User: The target is a type II toxin-antitoxin system VapC family toxin from Arcicella, possibly a single domain of it.

Target sequence: MLYFDTDVLINYQFNQNQISHNKAIQIYEQAIKSRAFFTSLLTLQEFSYVAHRIGCPESDIEIMVQDFMLAKPVAYTSTDFIRGIQLAKLIGFQNINDCLHTAIAEHNGCTEIYTFNKSDFQKLQRFTKVKISIL

Starting nanobody, numbered sequentially along the chain: QVQLQESGGGLVQAGGSLRLSCAASGSDRTFFLMTWYRQAPGKQREWVATMGFMGLKEYASSVEGRFTLSRDNAKNTVYLQMNSLKPEDTAVYYCNLKARSKSYWGQGTQVTVSS

Predicted complex (target, then binder):
């Protein structure tokens, strides 16, 4: 399973940068075809907030979230949270959500995390067996 | 105003195949969910499968592996490919589109599977 973080789903849904948008479409559609798309409720929580800030109408946010719910996104556990804290001790608590994304991906046996956020996720690669792919 | 046109129903022998279509007109190409339901005589309407505009799909356990959703974005149409049909699949099949906090229904198409 391929773990998609928030900024990949945002770039897929919203064309804020044409290059990133096209790459997000390519990666997402390939993951759907191979039935490898994976995400979490943490991602959908962040997606909802970012979509609101972009100015997306509330009814559109609702239907987009309902669409992503078809993938049965996981909730994180107390074990995931403890692991996330341990990662944050290593790379900084300013990145706690990225640490939680990584912990969730580890717990659910994801082989890879996709992100556009190099500065936050690059530090995590040396502390996890999950491949972090900066798009 | 969104209008849904179902088609592709009919009579088929057990083990056969049908492809249902649900075409949406009168809507812009925005965010939506397209869901198939079915209702056999004397029974409650039952969920069959849902497809989102982002290509994600979910199937009822009774049809998984036999039914496949697909879509043609140019035609605003979602398809339900029904293979290995059983007499228990006999029902009126309805498509539902949920968009912009509104829900729209087609009139249904009859599927009859003879033993």
């Amino acid at each position: 399973m391929l773990y998609f973080d928030t900024d990949v789903l945002i770039n897929y849904q919203f064309n804020q940068n044409q290059i990133s948008h096209n790459k997000a479409i390519q990666i997402y559609e390939q993951a759907i075809k191979s039935r490898a798309f994976f995400t979490s409720l943490l991602t959908l929580q962040e997606f909802s907030y970012v979509a609101h800030r972009i100015g997306c109408p509330e009814s559109d946010i609702e239907i987009m979230v309902q669409d992503f719910m078809l993938a049965k996104p996981v909730a994180y556990t107390s074990t995931d949270f403890i692991r996330g804290i341990q990662l944050a001790k290593l790379i900084g608590f300013q990145n706690i959500n990225d640490c939680l994304h990584t912990a969730i991906a580890e717990h659910n046996g994801c082989t890879e995390i996709y992100t556009f956020n190099k500065s936050d996720f690059q530090k995590l690669q040396r502390f996890t067996k999950v491949k972090i792919s900066i798009l | 105003q969104v209008q849904l046109q179902e088609s592709g129903g009919g009579l088929v022998q057990a083990g056969g195949s049908l492809r249902l279509s649900c075409a949406a007109s009168g809507s812009d190409r925005t965010f939506f969910l397209m869901t198939w339901y079915r209702q056999a005589p004397g029974k409650q309407r039952e969920w069959v499968a849902t497809m989102g505009f982002m290509g994600l799909k979910e199937y009822a356990s009774s049809v998984e592996g036999r039914f496949t959703l697909s879509r043609d974005n140019a035609k605003n149409t979602v398809y339900l490919q029904m293979n290995s049909l059983k007499p228990e699949d006999t029902a009126v099949y309805y498509c539902n589109l949920k968009a912009r906090s509104k829900s729209y229904w087609g009139q249904g198409t009859q599927v009859t599977v003879s033993s």

All structures and outcomes here come from computation, and none has been checked by experiment.

The first trial changes the binder's CDR2, with Leu56 to Ser and Glu58 to His. What happens?

Model: Computed binding goes down sharply, so the starting sequence remains the working design. Leu56 sits against a hydrophobic patch formed by the target's Ile32, Phe37, Phe68, Leu70 and Ala71, while Glu58 makes a salt bridge with target Lys72. The mutant adopts a different pose, with Ser56 hydrogen bonding to target Asp67 and His58 to Gln66. These bonds probably cannot repay the lost packing and charge pairing.

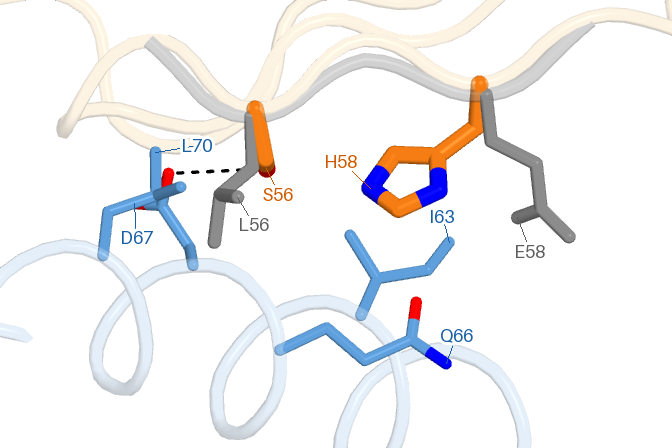
Leu56 to Ser and Glu58 to His near target Gln66, Asp67 and Leu70, with the old binder laid onto the new pose, old side chains gray, new ones orange and target residues blue. The close-ups each come from a single predicted structure, whose polar contacts are dashed; the text follows the consensus of the predictions, so the two can differ.

User: What about Phe31 to Tyr in CDR1 with Phe53 to Ser in CDR2?

Model: The pair comes out ahead in the prediction and enters the working design. Ser53 gives up the phenylalanine's packing on target Met64 and Asp67, but keeps the backbone hydrogen bond to Asp67 and adds one through its hydroxyl. Phe31 lies on target Asp60, Ile63 and Met64, whereas Tyr31 finds no stable contact. As the pose shifts, binder Phe32 reaches target Ile63 and binder Arg100 bonds to the backbone of target Gln13. A small polar residue may suit Asp67, though neither mutation can be credited alone.

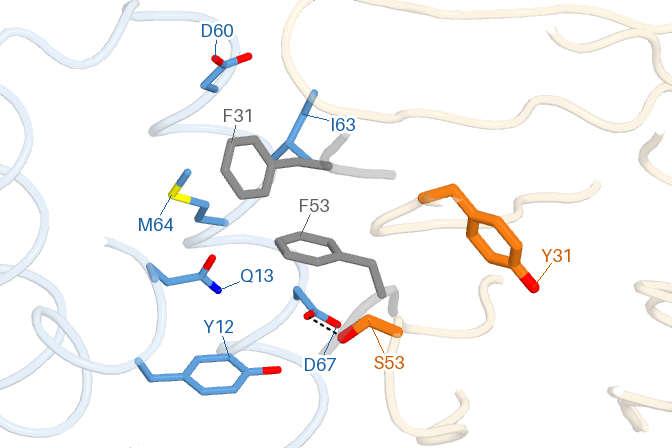
Phe53 to Ser and Phe31 to Tyr, with target Asp60, Ile63, Met64 and Asp67.

User: How do Leu56 to Trp and Lys57 to Arg fare in CDR2?

Model: They bring a large predicted loss and are dropped. In the working design, Leu56 rests on target Leu70 and Ala71, and Lys57 only grazes Leu70. The mutant cannot be placed reliably on the target, leaving no new contacts to compare. Tryptophan may be too bulky here, but the arginine could also contribute.

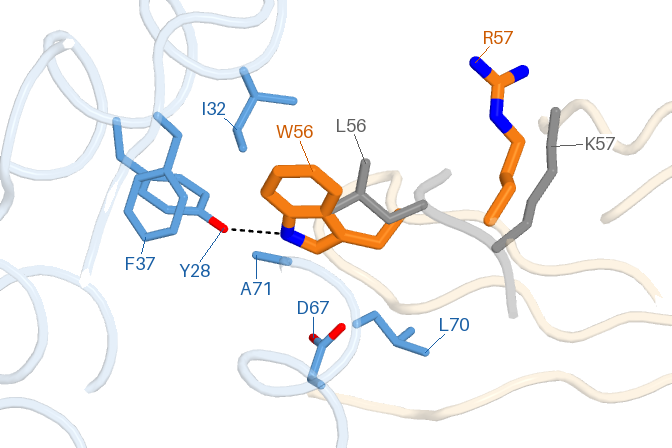
Leu56 to Trp and Lys57 to Arg, with target Ile32, Phe37, Leu70 and Ala71.

User: And Leu33 to Ser in CDR1 with Gly52 to Tyr in CDR2?

Model: This is a poorer predicted binder, so neither is kept. Leu33 lies along the target helix at Ile63, Gln66 and Asp67, and serine trades that packing for a hydrogen bond to Asp67. Tyr52 presses on target Asp67 and Leu70, which glycine only skims. The pose shifts, and binder Phe32 and Lys98 lose target Ile63, suggesting a weaker hold on the helix.

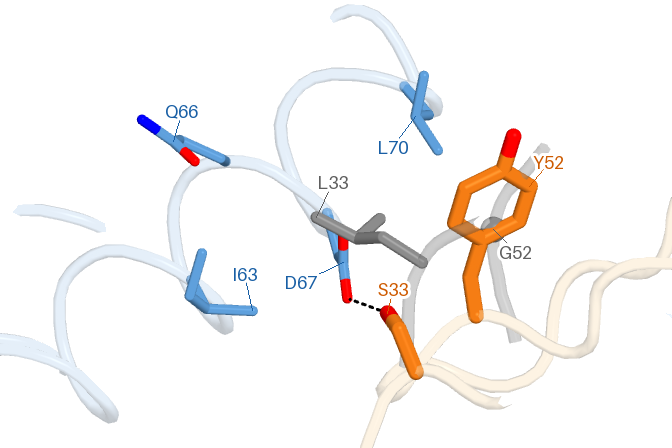
Leu33 to Ser and Gly52 to Tyr, with target Ile63, Gln66, Asp67 and Leu70.

User: What does Leu33 to Ile do alongside Glu58 to Gln?

Model: Computed binding goes down, and the working design stands. Ile33 meets the same target residues as leucine. Gln58 packs against target Leu70 and Lys72 and bonds to the Leu70 backbone, where glutamate now makes only glancing contact. However, the pose moves, separating binder Phe32 from target Ile63 and breaking Arg100's bond to the target Gln13 backbone. Those losses may outweigh the gains.

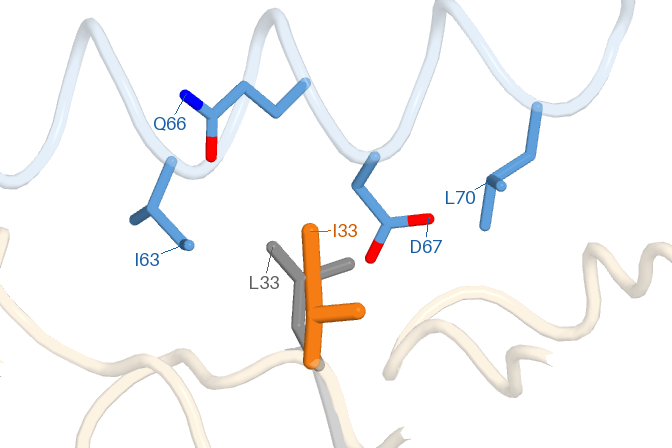
Leu33 to Ile, with target Ile63, Gln66, Asp67 and Leu70.

User: Suppose Leu33 to Trp and Lys57 to Leu come with Arg100 to Tyr and Ser101 to His in CDR3?

Model: That variant falls far behind in the prediction and is discarded. No dependable pose emerges. The mutations remove Arg100, which bonds to target Gln13 and lies on Asp60 and Met64, and Ser101, which bonds to Asp60. They also put a large ring in Leu33's place on the helix and alter the peripheral Lys57. Crowding and lost polar contacts are both plausible causes.

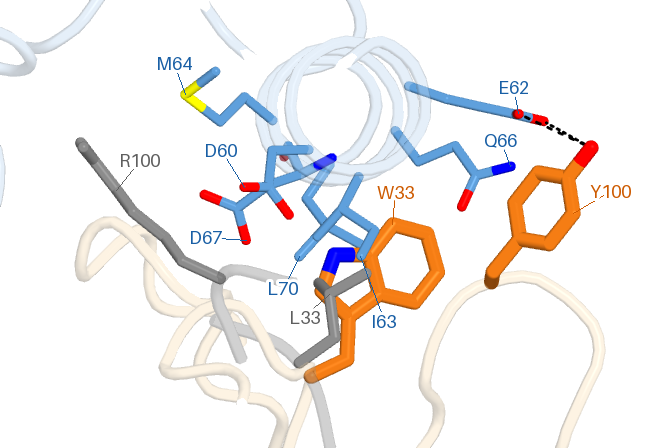
Leu33 to Trp and Arg100 to Tyr, with target Asp60, Ile63, Met64, Gln66 and Asp67.

User: How about Phe32 to Lys, Leu33 to Phe, Arg100 to Gln and Ser101 to Ile?

Model: The predicted loss is large, and none carries forward. In a shifted pose, Lys32 keeps target Ile63 but loses Met64, and Phe33 slides from Ile63 toward Leu70. Gln100 packs on Ile63 without arginine's bonds to target Gln13, while Ile101 cannot reproduce serine's bonds to Asp60. Both CDR1 packing and CDR3 hydrogen bonding are disturbed, so the cost may be shared.

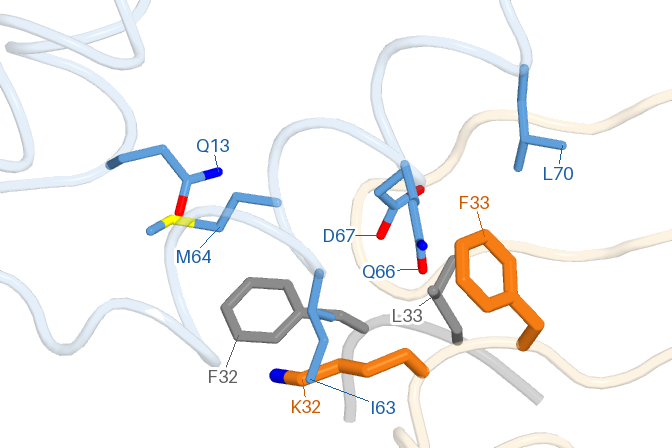
Leu33 to Phe and Phe32 to Lys, with target Ile63, Met64, Gln66, Asp67 and Leu70.

User: What happens with Met54 to His alone in CDR2?

Model: It comes out behind in the prediction, so methionine stays. Met54 lies against target Glu29, Ile32 and Lys33. Histidine keeps Glu29 and Ile32, reaches target Tyr28 and hydrogen bonds to Tyr12, while binder Arg100 loses a bond to target Gln13. The contacts do not clearly explain the drop, but a rigid polar ring may fit here less well than a nonpolar side chain.

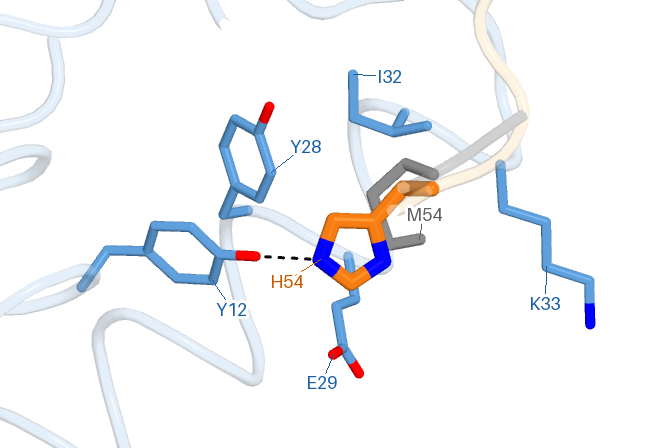
Met54 to His, with target Tyr12, Tyr28, Glu29, Ile32 and Lys33.

User: And Gly52 to Asp by itself?

Model: Computed binding goes down steeply, with no trustworthy pose, and glycine is retained. Gly52 sits just off target Asp67 and Leu70, so aspartate would bring a negative charge close to another. Repulsion is a likely cause. Limited room may also matter, which would fit the shifted pose of the Tyr52 variant.

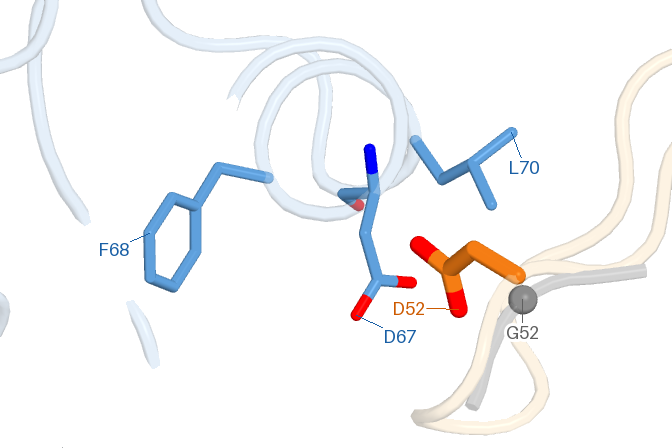
Gly52 to Asp near target Asp67, Phe68 and Leu70, with the variant laid onto the earlier design's pose.

User: What is the effect of Lys57 to Thr alone?

Model: It gives a predicted gain and joins the working design. Both lysine and threonine merely brush target Leu70, so the contacts do not account for the result. A shorter, uncharged side chain might influence how CDR2 sits, but that is conjecture.

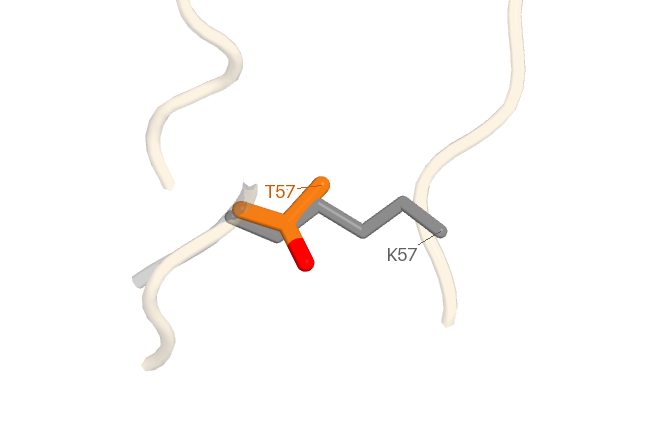
Lys57 to Thr, with no target residue close enough to be drawn.

User: How do Thr30 to Lys and Phe32 to Trp fare in CDR1?

Model: They make a better predicted binder, and both are kept. Lys30 just reaches target Gln13, where threonine has no lasting contact. Trp32 only skims target Ile63 and Asp67, whereas phenylalanine packs on Ile63 and Met64. Any benefit may be indirect: binder Tyr31 settles on target Asp60, and binder Met54 moves from target Glu29 and Ile32 to Tyr12 and Gln13, although Leu33 loses Ile63.

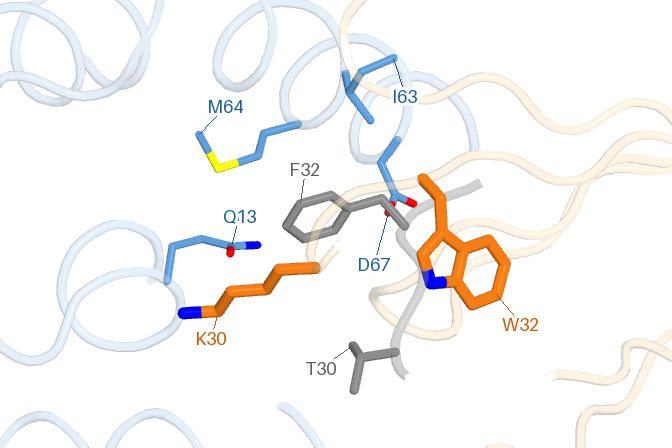
Phe32 to Trp and Thr30 to Lys, with target Gln13, Ile63, Met64 and Asp67.

User: What about Leu56 to Met, plus Lys98 to Thr, Arg100 to Ser and Ser101 to Tyr in CDR3?

Model: The set comes out behind in the prediction and is not adopted. Leu56 now covers the whole hydrophobic patch again, and methionine does likewise while also reaching target Tyr28 and Asp67. Thr98, however, loses lysine's salt bridge to target Glu62, its bond to Gln66 and most of its packing on Ile63. Position 100 stays marginal, Tyr101 swaps a bond to Glu62 for packing on Ser59 and Glu62, and binder Ser53 loses its side-chain bond to Asp67. Removing the lysine is a plausible cause, though it is not isolated.

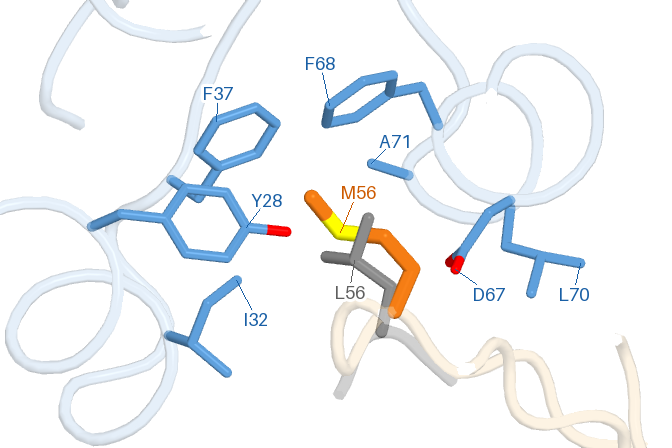
Leu56 to Met, with target Tyr28, Ile32, Phe37, Phe68, Leu70 and Ala71.

User: And Ser101 to Gly on its own?

Model: Computed binding is essentially unchanged, and the working design keeps serine. Glycine loses the hydrogen bond to target Glu62 and only brushes Ser59. That bond apparently contributes little, perhaps because water can replace it.

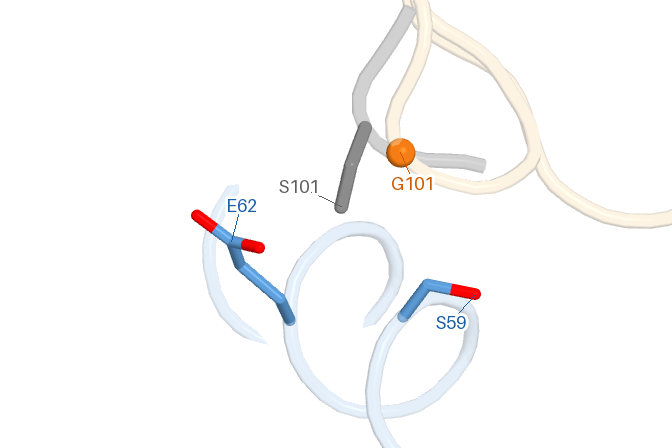
Ser101 to Gly, with target Ser59 and Glu62.

User: What follows from Asp28 to Val and Arg29 to Pro in CDR1, with Met54 to Ala and Glu58 to Ser in CDR2?

Model: Computed binding goes up, and all four enter the working design. Binder positions 28 and 29 have no persistent target contact before or after. Ala54 sheds methionine's packing on target Gln13, Met64, Asp67 and Phe68, but retains Tyr12, Tyr28 and the backbone bonds to Tyr28 and Asp67. Ser58 rests on target Leu70, where glutamate rests on Lys72, and binder Ser53 loses its side-chain bond to Asp67. The contacts do not explain the gain, though they suggest position 54 can do its job without a long side chain.

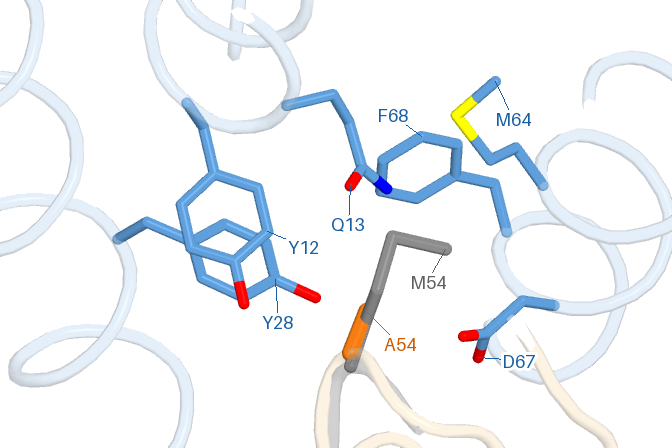
Met54 to Ala, with target Tyr12, Tyr28, Met64, Asp67 and Phe68.

User: How about Lys30 to Arg, Tyr31 to Arg, Ser53 to Ile and Ser101 to Ala?

Model: This is a far poorer predicted binder, and it is set aside. Tyr31 by now bonds to the target Gln13 backbone and lies across Asp60, Ile63 and Met64. Arginine adds a bond to Gln13 but packs only on Met64. Ile53 keeps the backbone bond to target Asp67, and positions 30 and 101 remain marginal. Elsewhere, Ala54 loses its bond to target Tyr28, Ser58 leaves Leu70, and Lys98 loses its bond to Gln66. The lost ring and added bulk at 53 may together unseat the binder.

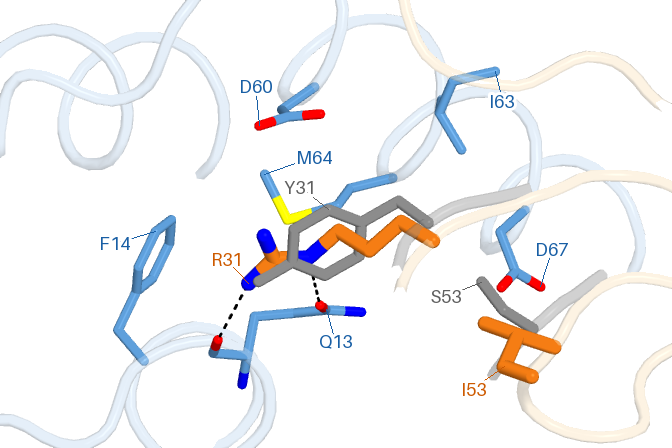
Tyr31 to Arg and Ser53 to Ile, with target Gln13, Asp60, Ile63, Met64 and Asp67.

User: Which design is best overall, and what does this target want?

Model: The best is the working design, far ahead of the start in computed binding and with a confidently modelled interface. It carries Asp28 to Val, Arg29 to Pro, Thr30 to Lys, Phe31 to Tyr, Phe32 to Trp, Phe53 to Ser, Met54 to Ala, Lys57 to Thr and Glu58 to Ser.

Its sequence: QVQLQESGGGLVQAGGSLRLSCAASGSVPKYWLMTWYRQAPGKQREWVATMGSAGLTSYASSVEGRFTLSRDNAKNTVYLQMNSLKPEDTAVYYCNLKARSKSYWGQGTQVTVSS

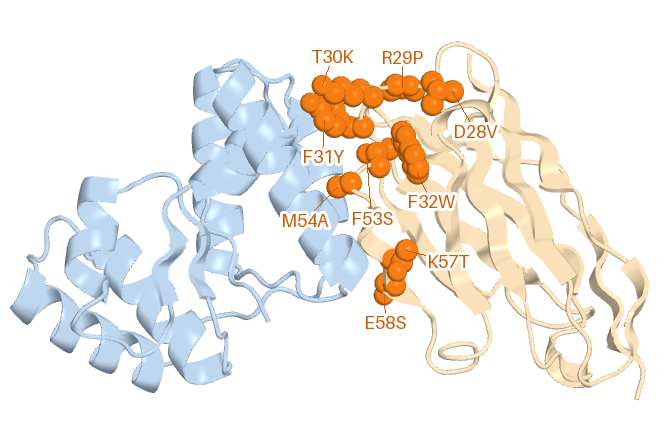
The whole final complex, with the target pale blue, the binder pale orange and side chains that differ from the start as orange spheres.

The predictions favor a binder that lies along the target helix from Asp60 to Ala71. That means an aromatic ring at binder position 31 over Asp60, Ile63 and Met64, leucine at 33 against Gln66 and Asp67, and lysine at 98 reaching Ile63 and Gln66. In CDR2, they favor leucine at 56 on the target's hydrophobic patch, with Thr50 and Ser58 against Leu70. Small residues at 53 and 54 are compatible with the backbone bonds to target Asp67 and Tyr28, and threonine is preferred over lysine at 57.

The clearest things to avoid are aspartate in place of Gly52 and histidine at 54, each a predicted loss alone. Replacing Leu33, Leu56 or Lys98 also looks unfavorable, though that evidence comes only from combined mutations. Extra hydrogen bonds are no guarantee of a predicted gain, especially when they come at the expense of packing.